Researcher: The target is a carrier domain-containing protein from Hyphomicrobiales, possibly a single domain of it: MSTIRQAVVDILVERGGDPSIDPGEALFTSGRLDSVAAVQIMLVLERDFGIDLAEADFDISRLDTLNDLEQLVSA

The starting binder is an antibody Fv, numbered sequentially along each chain: VH: QVQLVQSGAEVKKPGASVKVSCKGSGYTFTSYFMHWVRQAPGQRLEWIGEIGPGGIYAKYNQKFKGRVTLTVDISASTAYMELSSLRSEDTAVYYCARVDFSGAQFTLDIWGQGTLVTVSS VL: DVVMTQSPLSLPVTPGEPASISCRSSQSLLTSLGKNLLNWYLQKPGQSPQLLIYGASNRASGVPDRFSGSGSGTDFTLKISRVEAEDVGVYYCMQSLQMPLTFGQGTKVEIK

A model of the two together, with the target as the first chain:
Amino acid sequence: MSTIRQAVVDILVERGGDPSIDPGEALFTSGRLDSVAAVQIMLVLERDFGIDLAEADFDISRLDTLNDLEQLVSA
Amino acid sequence: QVQLVQSGAEVKKPGASVKVSCKGSGYTFTSYFMHWVRQAPGQRLEWIGEIGPGGIYAKYNQKFKGRVTLTVDISASTAYMELSSLRSEDTAVYYCARVDFSGAQFTLDIWGQGTLVTVSS
Amino acid sequence: DVVMTQSPLSLPVTPGEPASISCRSSQSLLTSLGKNLLNWYLQKPGQSPQLLIYGASNRASGVPDRFSGSGSGTDFTLKISRVEAEDVGVYYCMQSLQMPLTFGQGTKVEIK
């Protein structure tokens, strides 16, 4: 069972980025991930974690860290 | 009401710079990426770049290498695009557009009204 | 860069008749998770572009059901089942798989 952390790490590695991430580190607002990477994460959330993003108000500034993403998938 | 309102038309000479503003209202400005797109007369839409919600990070179309700078004033909910060393082929309507991620898709769901920049000697 | 090619570039139609616009990409827009990252936009005369279709086939909010999108991978089609006067303008496909974001040349739909 893949974690959302591992999915983010995989996306970073695919894009040539540093896979080491602190749980509270900003991902999107820091520029580590761009808007194309955001779509990739959302596709993973929907397909692998059952998050219905069509009904959620996706707020990237509130989902900007691994901690935020882990809380979303645990709800 | 979600809106993007851009600054007014500009007339510039070759070699000058222009700075176009794009003010967002009706939504949480810091939650969205902002993109810039232009359209020269009779031409297709052309992507210029994006700036992240925090204003720290921008990516640019290589076509504009070194001539475009994207910035954000978070306290004013305003994005800016500055284009330097203007040439006549930079005559275009410049748009800002925000990214929406509904349905795990990338969309430019809200566009500014456009800013005509005319470069003539 | 992903090259987007539309056909036709000009499409005169009689009101009430169907219209069909083709968009081809130089590489597949189908993600490993099964989604096509292809949008259609309409730019009416004197206006900003507006989103019509996302994910190749999903209508945006408020878009009439006479608009439909289809296709996958590299070949996509936008159809208008019965063209109305308000549908005139230039239609663009856009890929959002990778940066730079790229648009087709546009298809100008006009009443003949």

What does the site look like?

Modeller: All structures and binding changes here are computed predictions, not laboratory measurements. The heavy chain meets target loop residues Phe28, Gly31 and Asp34, along with Ser35, where a helix begins. CDR-H3 and CDR-L1 cover that helix's hydrophobic face, including Val39, Met42 and Leu43. Salt bridges join heavy-chain Lys59 to target Asp34 and light-chain Lys35 to target Glu46.

Researcher: What does heavy-chain T30D do?

Modeller: It ranks about level with the start. Threonine and aspartate both just graze target Ser61 from CDR-H1, so the added charge probably has little to act on.

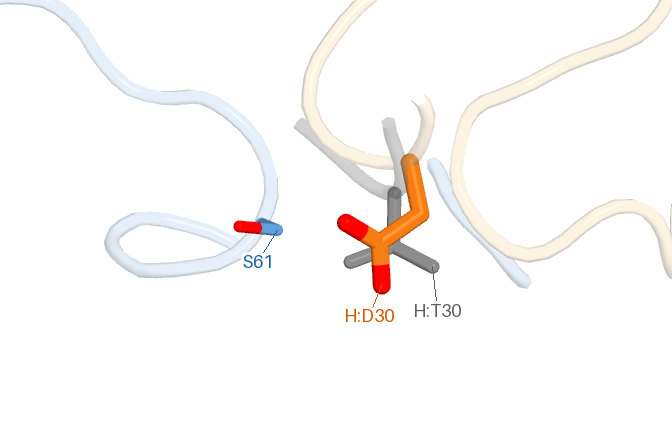
Heavy-chain T30D beside target Ser61, with the old side chain gray, the new one orange and the target blue. Here and below, any dashes link polar atoms that lie close in one sampled model; the text goes by what most predictions agree on, which may be fewer bonds.

Researcher: And heavy-chain E50H, in CDR-H2?

Modeller: That mutant ranks lower. Glu50 hydrogen-bonds to target Ser35, despite lying near the like charge of target Asp34. Histidine yields no reliable pose, so I can only infer that it replaces that bond poorly.

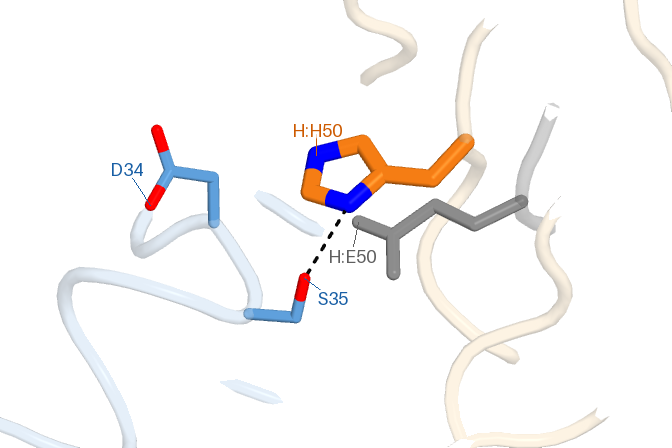
Heavy-chain E50H with target Asp34 and Ser35.

Researcher: How does heavy-chain A104G fare?

Modeller: The ranking hardly moves. In CDR-H3, Ala104 rests against target Met42 and Leu43, whereas glycine only brushes target Val39, Met42 and Leu53. The methyl group seems dispensable.

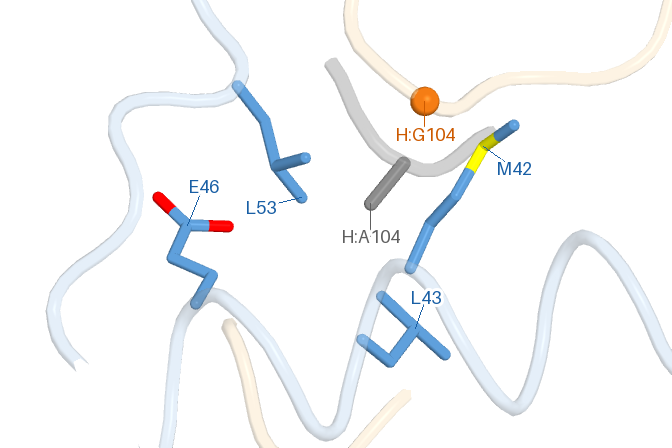
Heavy-chain A104G with target Met42, Leu43, Glu46 and Leu53.

Researcher: What about heavy-chain F33I?

Modeller: It ranks lower than the start. Phe33, in CDR-H1, lies against target Phe28, Asp34 and Ser35, and with isoleucine the binder's placement becomes uncertain. A branched side chain may be unable to cover what the flat ring does.

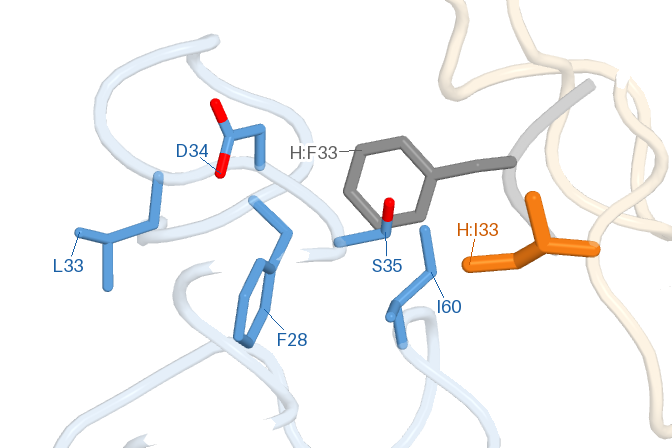
Heavy-chain F33I with target Phe28, Asp34 and Ser35.

Researcher: And heavy-chain A104L?

Modeller: There is no real change. Leucine keeps alanine's contacts and also reaches target Glu46 and Leu53. Packing is lost elsewhere, including heavy-chain Phe106 against target Val39, which may offset the gain.

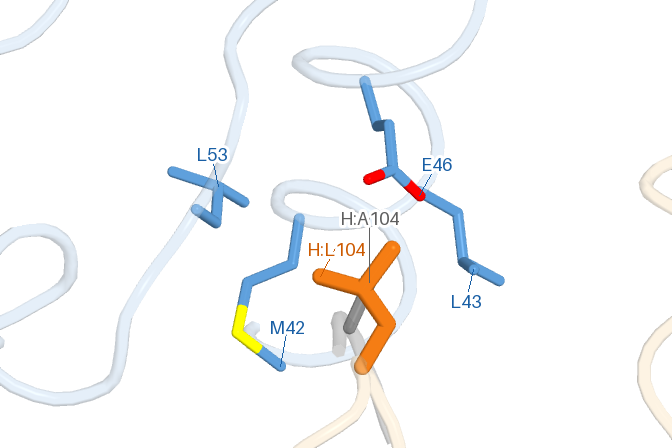
Heavy-chain A104L with target Met42, Leu43, Glu46 and Leu53.

Researcher: What happens with light-chain T31F, in CDR-L1?

Modeller: It ranks about the same. The ring retains threonine's contact with target Leu43 and adds target Gln40. Meanwhile light-chain Ser32 settles against target Arg47 and light-chain Leu33 leaves Leu43, so the packing looks mostly redistributed.

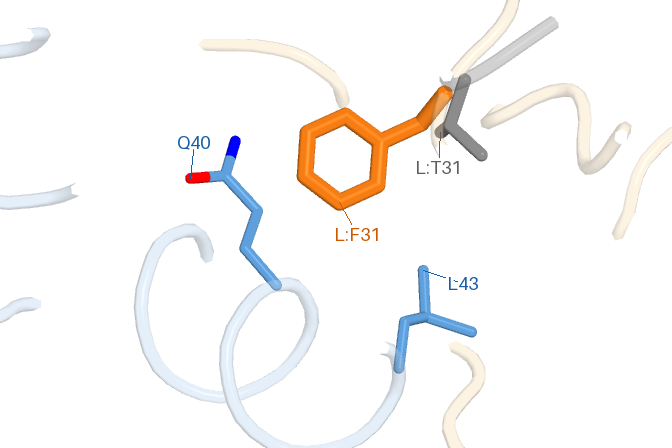
Light-chain T31F with target Gln40 and Leu43.

Researcher: And heavy-chain H35N?

Modeller: This mutant stays level with the start. His35, in CDR-H1, only skims target Ser35, and asparagine makes no lasting contact. Heavy-chain Glu50 is no longer close to target Asp34, but heavy-chain Phe106 loses target Val39, perhaps an even trade.

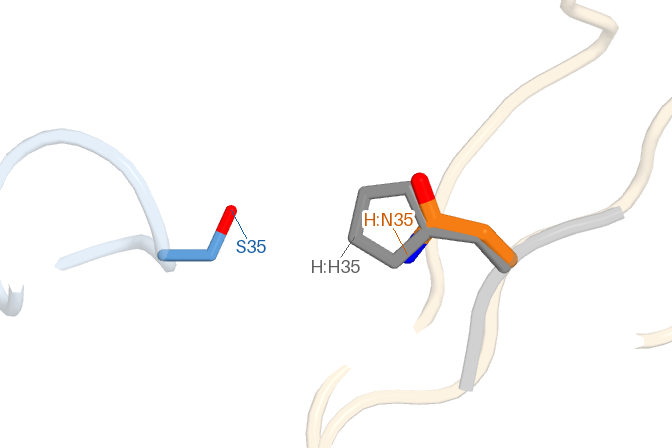
Heavy-chain H35N with target Ser35.

Researcher: How about heavy-chain E50R?

Modeller: It ranks far lower. A positive charge might seem suited to nearby target Asp34, yet no dependable pose emerges. Arginine is longer than glutamate and cannot accept a hydrogen bond from target Ser35, and either difference could be responsible.

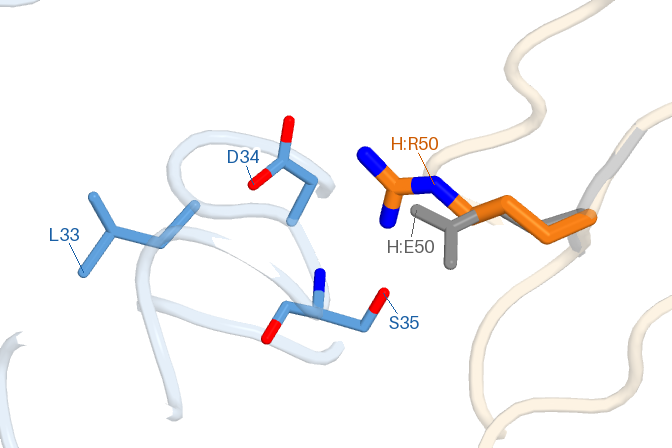
Heavy-chain E50R laid onto the earlier design's pose, with target Asp34 and Ser35.

Researcher: What does heavy-chain G54Y do?

Modeller: The mutant ranks lower. Gly54 has no stable target contact and the tyrosine complex is uncertain, so contacts don't explain this. CDR-H2 may need glycine's small size or backbone freedom.

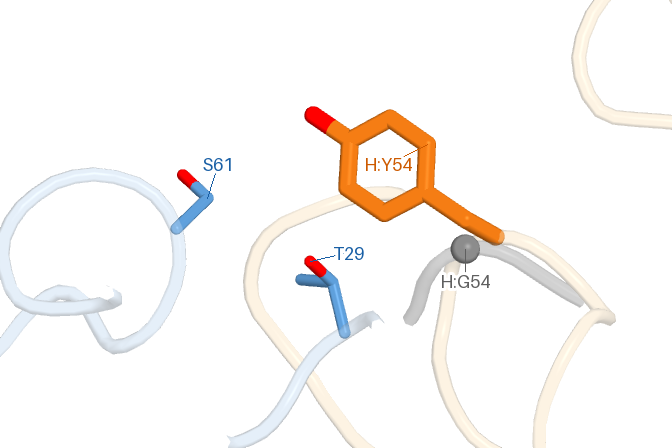
Heavy-chain G54Y with target Thr29 and Ser61.

Researcher: And light-chain S32T?

Modeller: The ranking is essentially unchanged. Both small hydroxyl side chains merely brush target Arg47. Neighbouring light-chain Leu33 gains a backbone hydrogen bond to that arginine, without evident benefit.

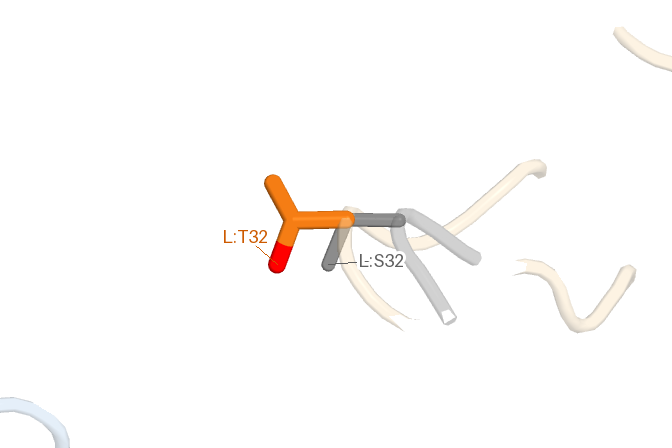
Light-chain S32T, with no target residue near enough to draw.

Researcher: What about heavy-chain A104W?

Modeller: It ranks alongside the start. Tryptophan keeps target Met42, trades target Leu43 for Glu46 and Leu53, and hydrogen-bonds to the Leu53 backbone. With glycine, alanine, leucine and tryptophan all comparable, size seems to matter little here.

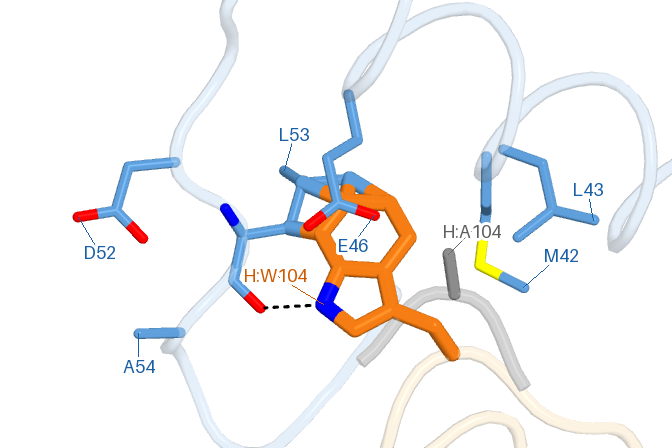
Heavy-chain A104W with target Met42, Leu43, Glu46 and Leu53.

Researcher: How does light-chain L33Y fare?

Modeller: It ranks higher and becomes the running best. Tyrosine preserves leucine's packing against target Leu43, Val44 and Arg47, and adds a backbone hydrogen bond to Arg47 and a hydrogen bond to target Asp48. A ring with a polar tip plausibly suits this stretch, where the helix turns from hydrophobic to charged.

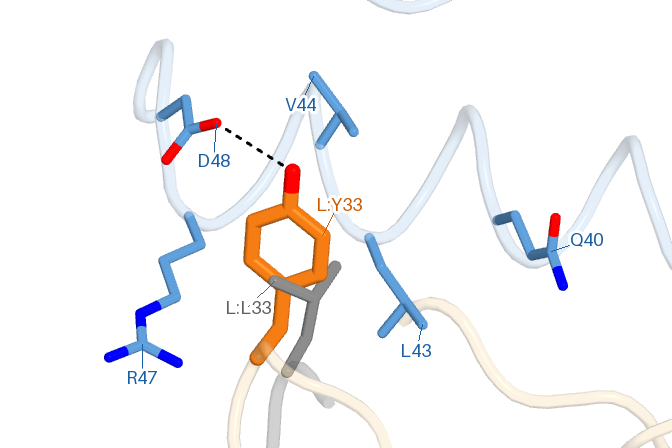
Light-chain L33Y with target Leu43, Val44, Arg47 and Asp48.

Researcher: With that carried forward, what does heavy-chain F33S do?

Modeller: It ranks far lower than the running best. Serine removes the ring that covers target Phe28, Asp34 and Ser35, and the binder cannot be placed reliably. Together with the isoleucine result, this suggests that both bulk and shape matter.

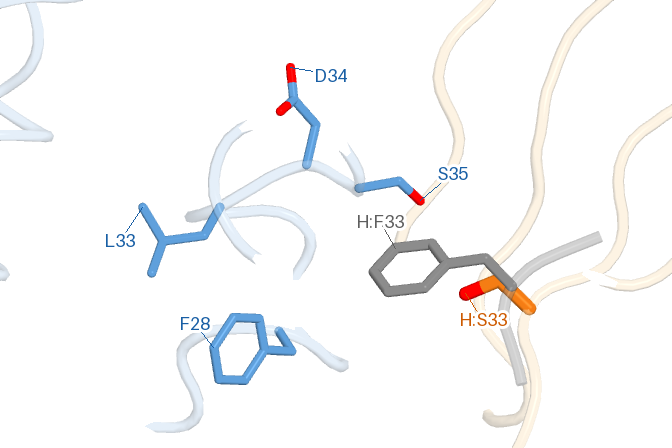
Heavy-chain F33S with target Phe28, Leu33, Asp34 and Ser35.

Researcher: And heavy-chain G103P, in CDR-H3?

Modeller: The rank holds steady. Gly103 forms a backbone-to-backbone hydrogen bond with target Leu53, whereas proline, lacking an amide hydrogen, only grazes target Glu46 and Ala54. That particular bond appears expendable, though glycine stays in the running best.

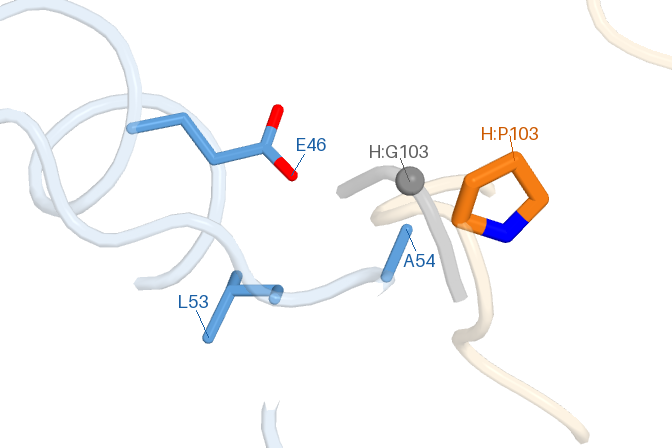
Heavy-chain G103P with target Glu46, Leu53 and Ala54.

Researcher: What happens with heavy-chain E50Q?

Modeller: This one ranks far lower. In the running best, Glu50 hydrogen-bonds to both the side chain and backbone of target Ser35. Glutamine is similar in size but gives no trustworthy pose. All three replacements point to a need for the carboxylate, which would suit the exposed amide groups at a helix's start.

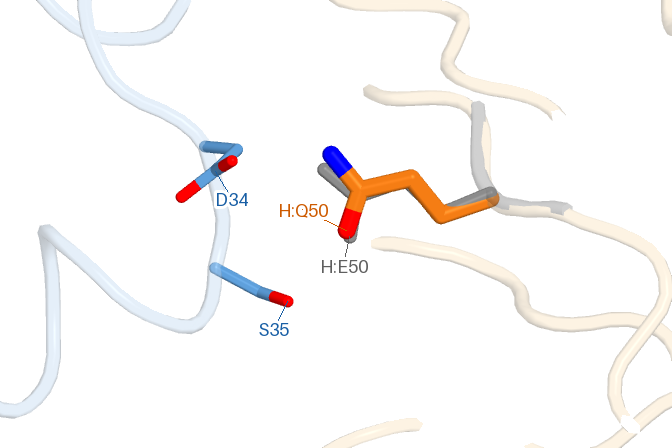
Heavy-chain E50Q laid onto the earlier design's pose, with target Asp34 and Ser35.

Researcher: And heavy-chain F106L?

Modeller: It ranks far higher, joining light-chain L33Y in the running best. In CDR-H3, phenylalanine contacts target Ser35 and Val39, while leucine contacts Ser35 and Val36. Heavy-chain Tyr57 also gains packing against target Thr29 and Ser30. The smaller side chain may let the heavy chain seat better against the helix and preceding loop.

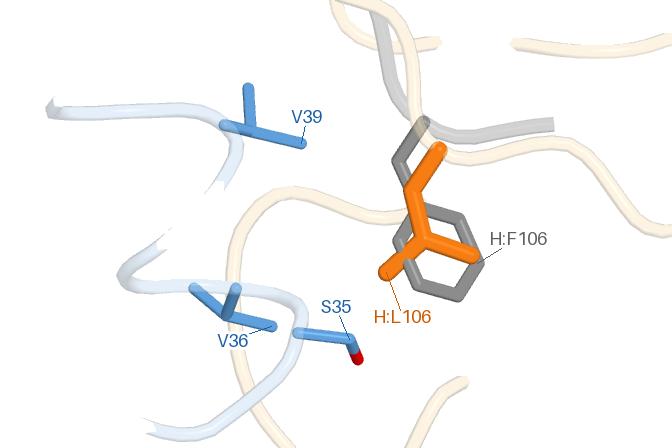
Heavy-chain F106L with target Ser35, Val36 and Val39.

Researcher: What does heavy-chain D100S do?

Modeller: The mutant ranks higher, and the mutation is kept. Asp100, in CDR-H3, has no persistent target contact, but serine hydrogen-bonds to target Asp57. That aspartate also gains a hydrogen bond from heavy-chain Tyr32 and a salt bridge with heavy-chain Arg98. Removing a negative charge probably lets this acidic loop approach, although heavy-chain Ser31 and His35 lose their bonds to target Ser61 and Ser35, respectively.

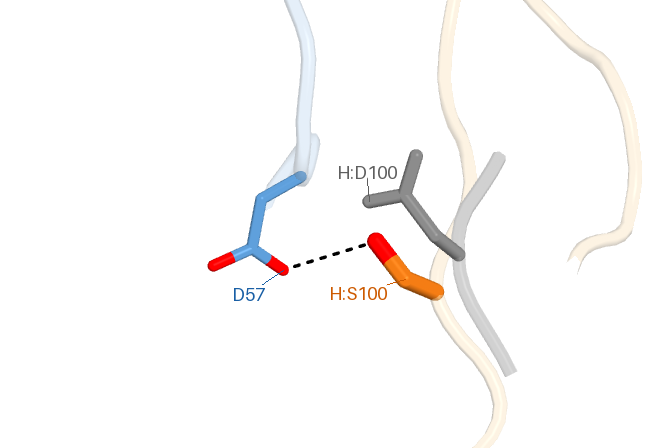
Heavy-chain D100S with target Asp57.

Researcher: Which design is best overall?

Modeller: The one combining light-chain L33Y with heavy-chain D100S/F106L. It ranks far higher than the start and has a confidently predicted interface: VH: QVQLVQSGAEVKKPGASVKVSCKGSGYTFTSYFMHWVRQAPGQRLEWIGEIGPGGIYAKYNQKFKGRVTLTVDISASTAYMELSSLRSEDTAVYYCARVSFSGAQLTLDIWGQGTLVTVSS VL: DVVMTQSPLSLPVTPGEPASISCRSSQSLLTSYGKNLLNWYLQKPGQSPQLLIYGASNRASGVPDRFSGSGSGTDFTLKISRVEAEDVGVYYCMQSLQMPLTFGQGTKVEIK

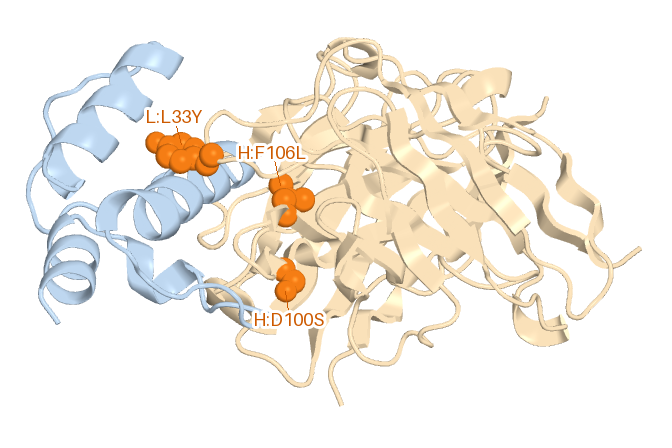
The final complex, with the target pale blue, the binder pale orange and side chains that differ from the start as orange spheres.

Researcher: So what does this target want from a binder?

Modeller: Around target Ser35, the predictions favor a carboxylate at heavy-chain 50, an aromatic ring at heavy-chain 33 and leucine over phenylalanine at heavy-chain 106. Farther along the helix they favor tyrosine at light-chain 33, whose packing persists in the final model although its hydrogen bonds do not. Near target Asp57, they prefer a small, neutral hydrogen-bond donor at heavy-chain 100.

Heavy-chain Phe101 covers the hydrophobic face, while heavy-chain Lys59 and light-chain Lys35 supply salt bridges, though no mutant tests their importance. The predictions argue against replacing heavy-chain Glu50 merely because a like charge is nearby, removing the heavy-chain Phe33 ring, or putting tyrosine at heavy-chain 54. Extra bulk at heavy-chain 104 or light-chain 31 reaches more of the target without improving predicted binding.